Nanobody variants against a Streptomyces acyl carrier protein

Our target is an acyl carrier protein from Streptomyces: MASPALTREFVEQFVLAELVRLGAEESEIGSGAALEDLGLDSLDMTELGTAVKRHLGVEVRPRDFEDVVVVQDALDVVHGRAGL

Our starting binder is a nanobody of 125 residues: EVQLVESGGGLVQPGGSLRLSCAASGFTFSKYFMSWVRQAPGKGLEWVATISFTDSLIYYVDSVKGRFTISRDNAKKSLYLQMNSLRAEDTAVYYCARGDDYDGSGYSLEYFEHRGQGTLVTVSS

The predicted pose of the binder on its target:
Amino acid sequence: MASPALTREFVEQFVLAELVRLGAEESEIGSGAALEDLGLDSLDMTELGTAVKRHLGVEVRPRDFEDVVVVQDALDVVHGRAGL
Amino acid sequence: EVQLVESGGGLVQPGGSLRLSCAASGFTFSKYFMSWVRQAPGKGLEWVATISFTDSLIYYVDSVKGRFTISRDNAKKSLYLQMNSLRAEDTAVYYCARGDDYDGSGYSLEYFEHRGQGTLVTVSS
């Protein structure tokens, strides 16, 4: 069955679930949490972009994440690329 | 084999309440985000809510915020949806769905590939 239509909330839950899968602790994840403090590096962010493209159909390139510091920055990138 | 079995649907008047349940088997339930999705007659699939491994991250589609509550019991391998203040537009088949774990095996472009057969909720006067 096809994926559901994208909403800002669906994209948010997807991205946060992916960050947890990549190694972030569920209890430490918040919009202001620094990705470095969650143990996420540039390879993890590349994997996030791959998952976003693959599962949401939203093109996010590694350079789109180059200024991302906190969780909210990553969400803003993905939302912006999804036109949300 | 992943199995998800929804129950608790039925006919209810507007303003009423229902509690949906989902029994999971065939995978380590506590290691997956779980979701409710729904499909109204003749419409596409709509995501409704997601809950993290425990209950520390919970997300809802805007149209159900304040009315629906998602919860889980990892010991019972069960997912729940408490639906209050039901409206006619909530009429749909509701599915329990597992989030993909992204370990590389069984990779798919369909995000909610693993879901049950659904339980029908009809909200009508």

The nanobody sits against the target's N-terminal tail, the largely helical stretch from Glu9 to Ile29, and Arg54 and His55. Numbering is sequential along each chain and follows no antibody scheme. Every structure and outcome here is computed, with nothing measured. We compare each design with the best so far, which we call the reference.

We begin with Y102I+Y107W in the binder's CDR3 loop, where Tyr102 rests on target Arg21 and Tyr107 on target Arg54. By the model, this design is far less likely to bind. It yields no reliable pose, and we cannot tell which mutation is responsible.

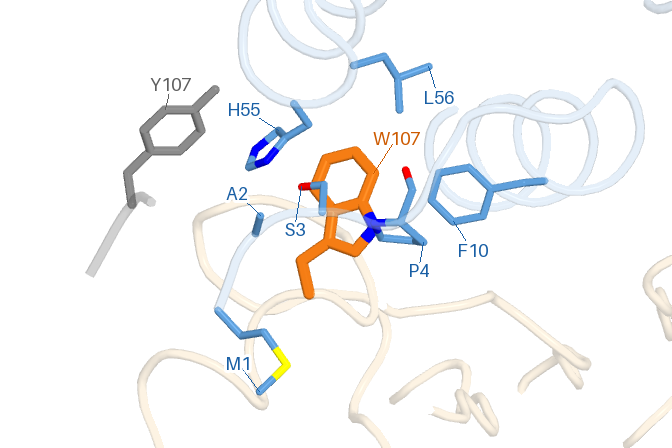
Y107W laid onto the earlier pose near target Phe10 and His55, with the old side chain gray, the new one orange and target residues blue. Each close-up shows one of several predicted models, with close polar atoms joined by dashes; only those that persist from model to model count as bonds in the text.

E110V replaces a glutamate that lies against target Met1 and hydrogen-bonds to its backbone. In silico it is a tie, so the start remains our reference. The pose shifts, and Val110 meets target Phe14, His55 and Leu56, while binder Tyr107 and Tyr111 lose their packing. Gains and losses may cancel.

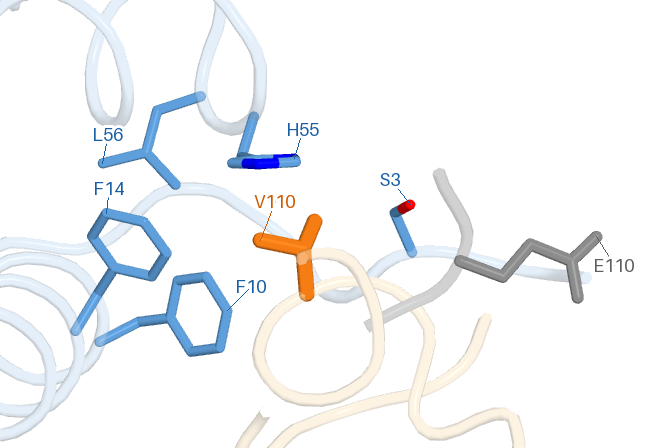
E110V near target Phe14, His55 and Leu56, with the old binder laid onto the new pose.

In CDR2, F53P removes a ring that touches target Val20 and Glu26, at a position with a backbone hydrogen bond to Glu26. This design outperforms the start by a wide margin in silico and becomes the reference. Yet Pro53 only grazes Glu26. Binder Thr54 gains packing on that glutamate, while binder Ser56 and Tyr102 lose some of theirs. The contacts alone don't explain the gain.

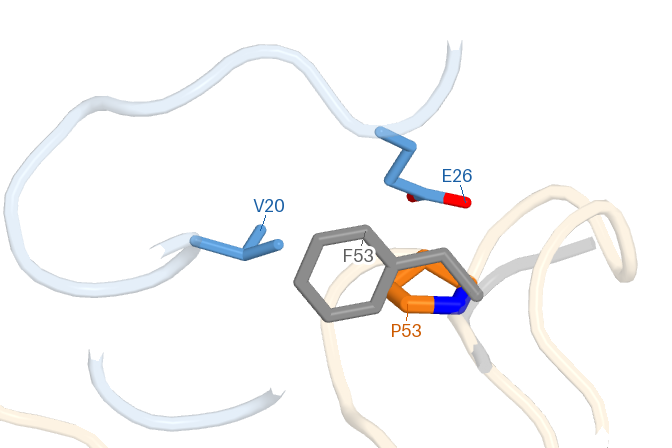
F53P beside target Val20 and Glu26.

With Pro53 carried forward, L57N changes a leucine that leans on target Glu26 and Ile29. The model finds binding less likely. Asn57 hardly reaches either residue, suggesting that a polar amide is a poor substitute for this hydrophobic contact.

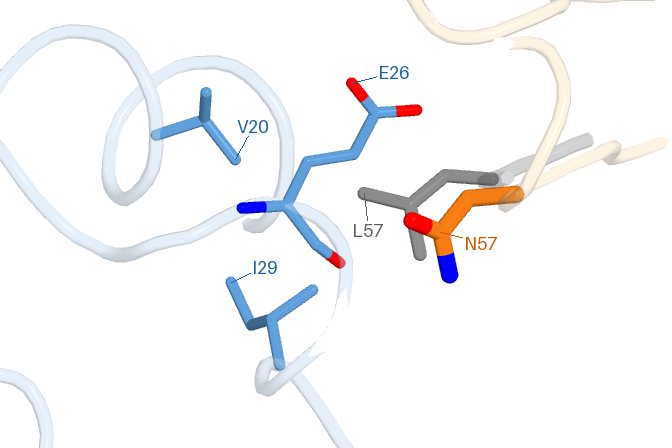
L57N beside target Val20, Glu26 and Ile29.

T54S+S56D alters two binder residues that hydrogen-bond to target Glu26. The pair underperforms badly in silico, with no dependable pose. Repulsion between Asp56 and the glutamate is plausible, though losing the threonine's methyl group could also matter.

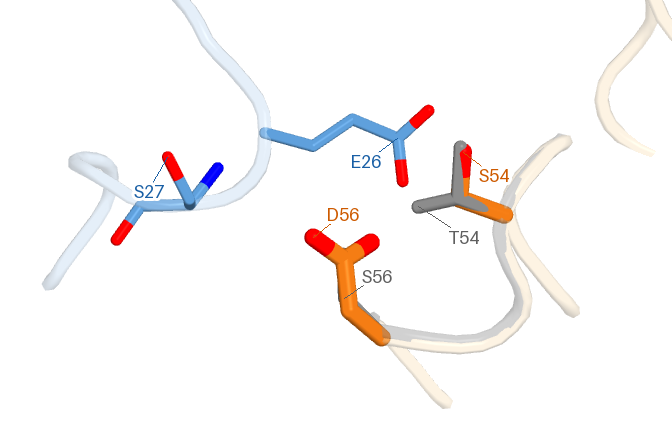
T54S+S56D laid onto the earlier pose, with target Glu26 and Ser27.

L57D puts an acid in place of the leucine against target Glu26 and Ile29. Binding becomes far less likely by the model, which cannot place the nanobody with confidence. Aspartate probably gives up the hydrophobic contact and adds a negative charge beside Glu26.

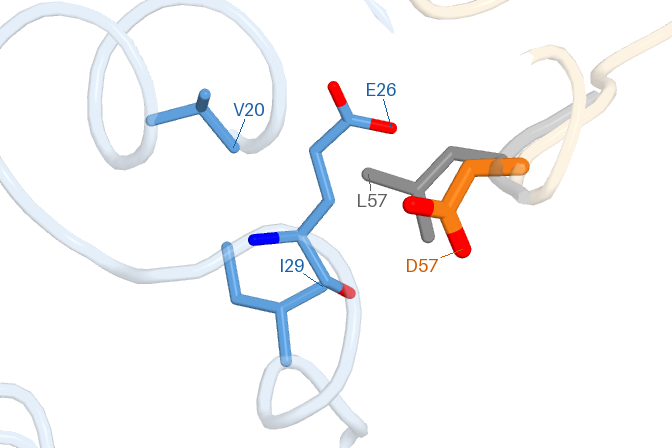
L57D laid onto the earlier pose, near target Glu26 and Ile29.

Now take S52R, at a serine that tucks against target Glu26 and hydrogen-bonds to it. This design heavily underperforms the reference in silico, and no trustworthy pose emerges. Arginine offers the complementary charge, but it probably cannot fit where serine does.

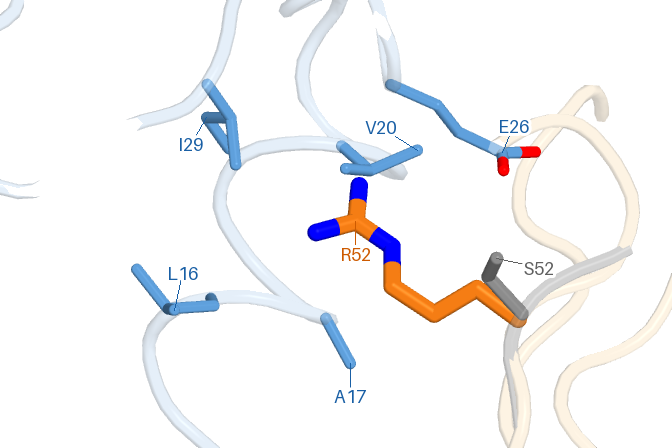
S52R laid onto the earlier pose, among target Leu16, Val20, Glu26 and Ile29.

P53L replaces the proline that just brushes target Glu26. The model rates it about as likely to bind, and we keep proline. Leu53 recovers the contacts phenylalanine had with target Val20 and Glu26, amid gains and losses elsewhere. Since leucine and proline fare alike, the earlier improvement may owe more to removing the aromatic ring than to stiffening the loop.

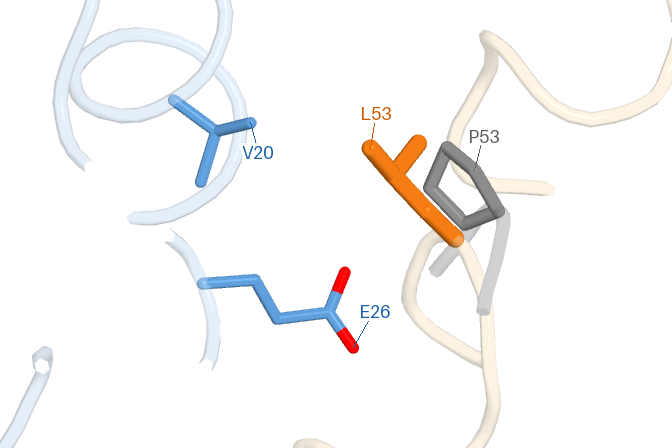
P53L beside target Val20 and Glu26.

Back in CDR3, Y111N changes a tyrosine lying against target Phe10 and Phe14. It underperforms in silico. Asn111 finds no lasting contact, the pose moves, and binder Ser52 and Tyr107 lose packing. A small amide presumably cannot cover this aromatic patch.

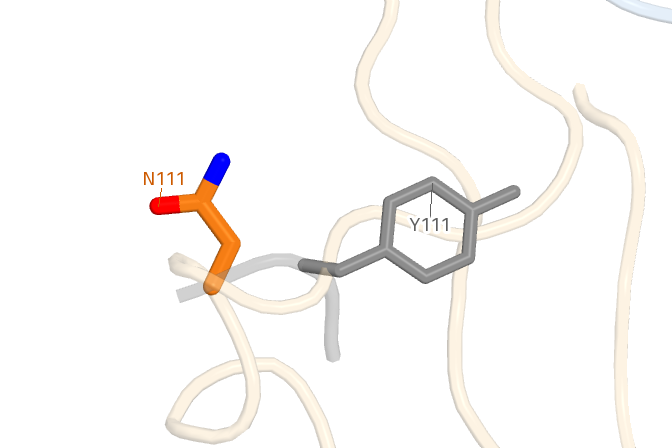
Y111N with the old binder laid onto the new pose and no target residue close enough to draw.

L57A shortens the side chain that meets target Glu26 and Ile29. By the model, the result is less likely to bind. Ala57 only skims Glu26 and misses Ile29, although binder Asp62 gains contact with target Glu9. Being nonpolar seems insufficient without leucine's reach.

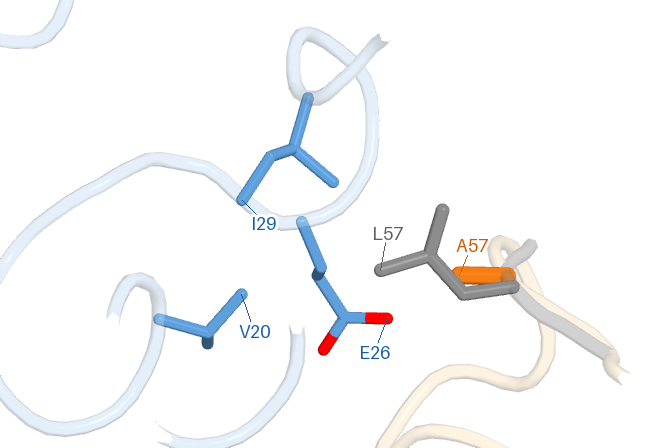
L57A beside target Val20, Glu26 and Ile29.

L57F offers those same target residues, Glu26 and Ile29, an aromatic ring. In silico it underperforms severely, leaving no credible pose. The ring may be too bulky, and together the substitutions suggest a spot suited to leucine's size and shape as well as its hydrophobicity.

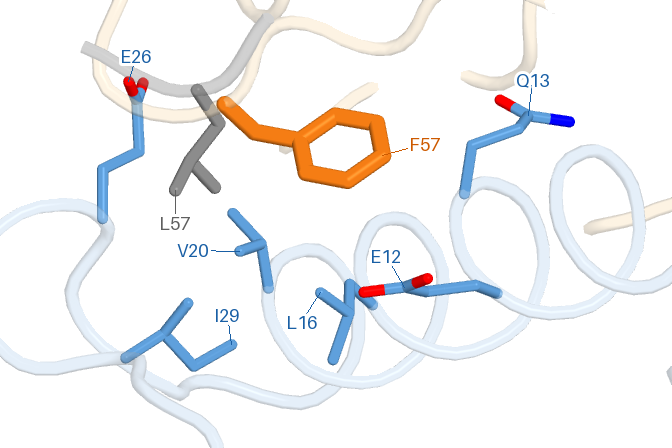
L57F laid onto the earlier pose, among target Leu16, Val20, Glu26 and Ile29.

Next comes D100I+E110Y. Binder Asp100 scarcely touches target Arg21, and Glu110 hydrogen-bonds to the backbone of target Met1. This design is more likely to bind by the model, and both mutations enter the reference. Ile100 settles against target Phe14, Glu18 and Arg21, whereas Tyr110 only brushes Met1. Binder Tyr107 gains packing and a hydrogen bond with Arg21, and Ser52 loses its packing on target Glu26. New hydrophobic contact may help, but this design alone cannot apportion the credit.

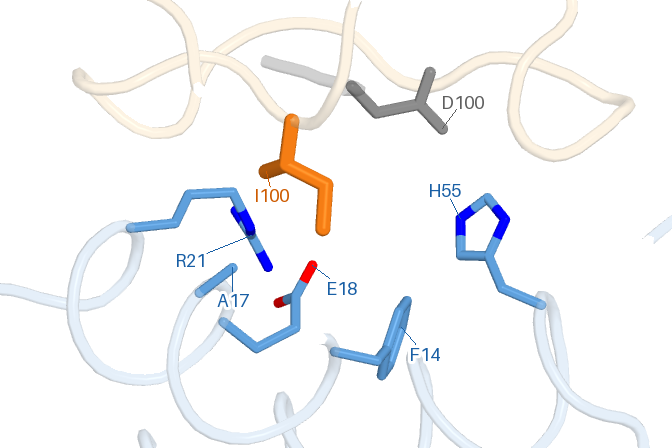
D100I among target Phe14, Ala17, Glu18 and Arg21.

Y110E restores glutamate where the tyrosine grazes target Met1. The computed standing is about unchanged, so Tyr110 stays. Glu110 also makes only a glancing contact, and binder Tyr107 lets go of target Arg21 at no evident cost. Because this design isolates D100I, it points to Ile100 as the source of the previous gain.

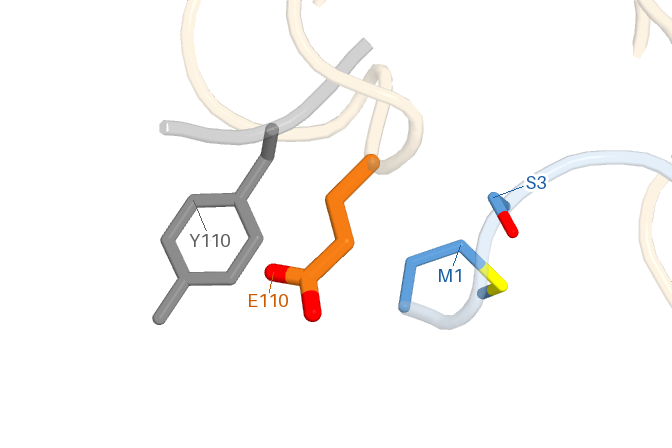
Y110E beside target Met1 and Ser3.

S52D changes the serine that hydrogen-bonds to target Glu26. The model makes this design far less likely to bind and gives it no reliable pose. A hydrogen-bond donor has become an acid facing another acid. With arginine also disfavored, the position appears to need a small, neutral donor.

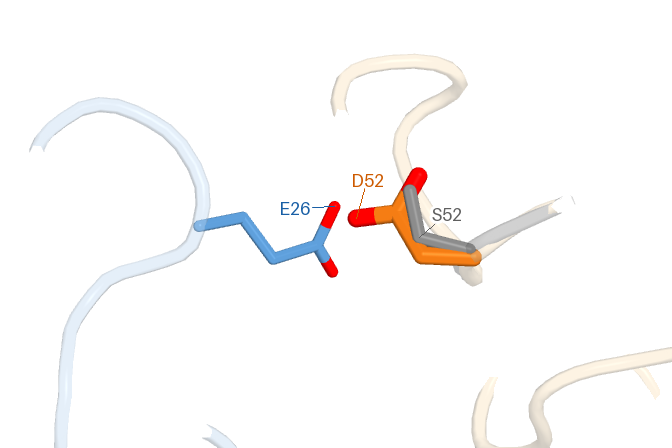
S52D laid onto the earlier pose, beside target Glu26.

T54K replaces a threonine that touches target Glu26 and hydrogen-bonds to it through side chain and backbone. It underperforms the reference in silico. Lys54 forms a salt bridge with target Glu25 and keeps the packing and backbone bond, and binder Ser56 adds a backbone bond to Glu26. The hydroxyl's bond is gone, however, and apparently these gains do not repay it.

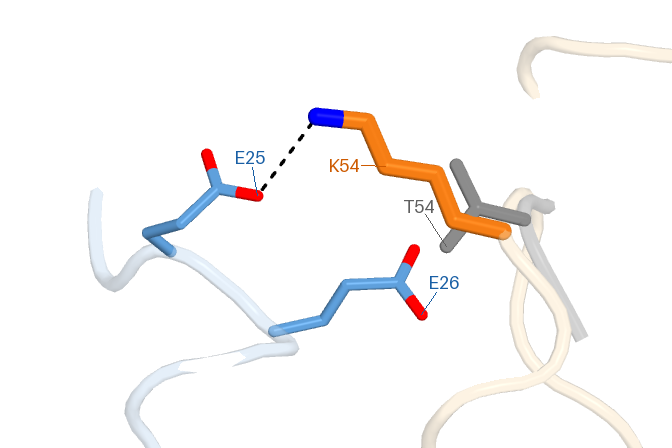
T54K beside target Glu25 and Glu26.

Y59L changes a tyrosine lying along target Glu12, Gln13 and Leu16. This one outperforms in silico and takes over as the reference. Leu59 keeps Gln13 and Leu16, while binder Ser52, Ser56 and Leu57 gain packing on target Glu26, Ser27 and Leu16, respectively. Some contacts lapse, including that of Ile100 with target Phe14. Perhaps the smaller side chain lets CDR2 seat more comfortably.

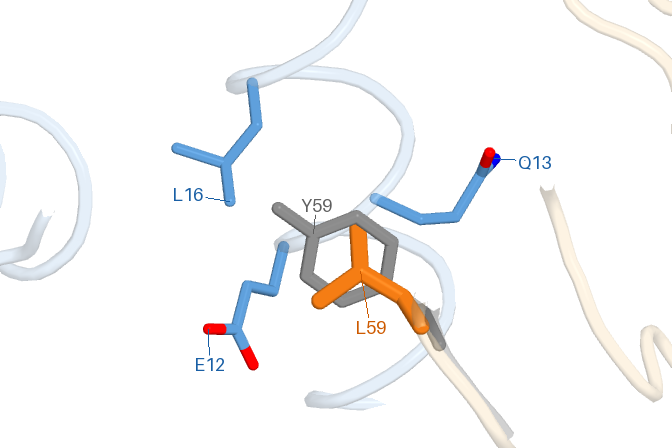
Y59L beside target Glu12, Gln13 and Leu16.

L109W enlarges a CDR3 leucine that has no consistent target contact in the reference. The two come out about level in silico, and leucine stays. Trp109 reaches target Arg54 and His55, and binder Tyr110 meets target Phe14. Extra contact in this region seems to add little.

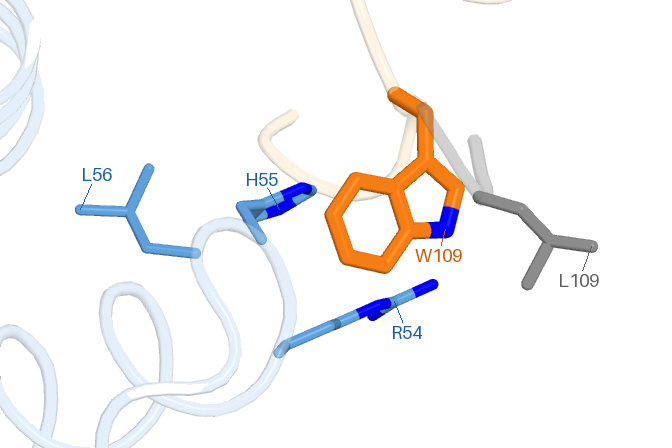
L109W near target Arg54, His55 and Leu56, with the old binder laid onto the new pose.

I100L moves the branch in a side chain that rests on target Ala17 and Arg21. By the model, binding is about equally likely, so we retain isoleucine. Leu100 contacts target Phe14 and His55 instead, suggesting that this surface accepts an aliphatic group in more than one way.

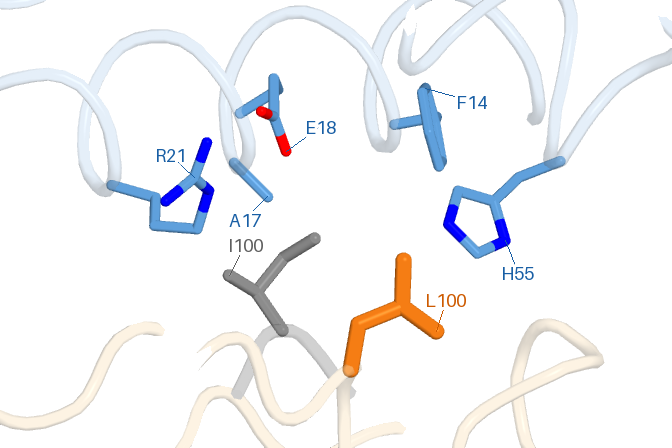
I100L among target Phe14, Ala17, Arg21 and His55.

In CDR1, F33I replaces the ring that covers target Ala17 and Val20. The design underperforms in silico. Ile33 touches the same residues, while binder Ser56 trades its hydrogen bond to target Glu26 for simple packing. The ring may fill the space better or help position CDR2.

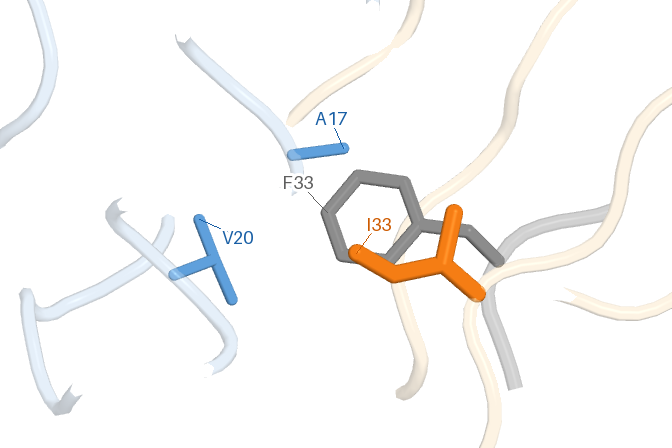
F33I beside target Ala17 and Val20.

The best design overall carries F53P+Y59L+D100I+E110Y. It has a confidently predicted interface and, by the model, is far more likely to bind than the start. Here is its sequence: EVQLVESGGGLVQPGGSLRLSCAASGFTFSKYFMSWVRQAPGKGLEWVATISPTDSLILYVDSVKGRFTISRDNAKKSLYLQMNSLRAEDTAVYYCARGIDYDGSGYSLYYFEHRGQGTLVTVSS

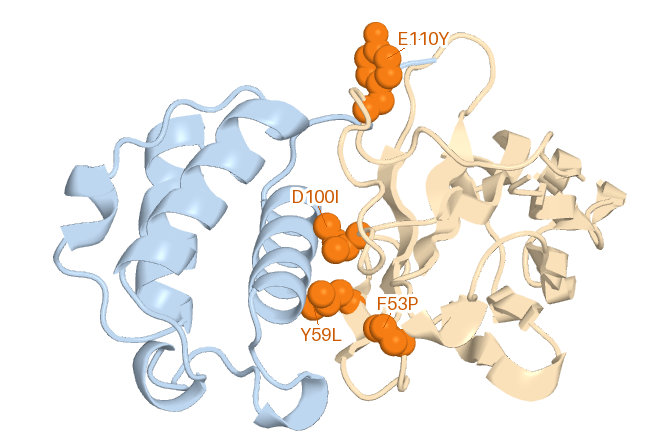
The whole final complex, with the target pale blue, the binder pale orange and side chains that differ from the start as orange spheres.

So what does this target want? Around its Glu26, the predictions favor small hydroxyl side chains, supplied by binder Ser52, Thr54 and Ser56, although position 56 was never changed alone. Along its helical face they favor well-fitted hydrophobic groups on the binder: phenylalanine at 33, leucine at 57 and 59, and isoleucine or leucine at 100. Binder Tyr111 supplies a ring for target Phe10 and Phe14. Binder Leu45, Trp47, Thr50 and Phe112 also line the modelled interface, but were not varied.

At binder position 53, the predictions prefer proline or leucine to phenylalanine, while 109 and 110 tolerate the changes tried. They argue against placing either charge around target Glu26, against shrinking, enlarging or adding polarity to binder Leu57, and against giving up the rings at binder positions 33 and 111.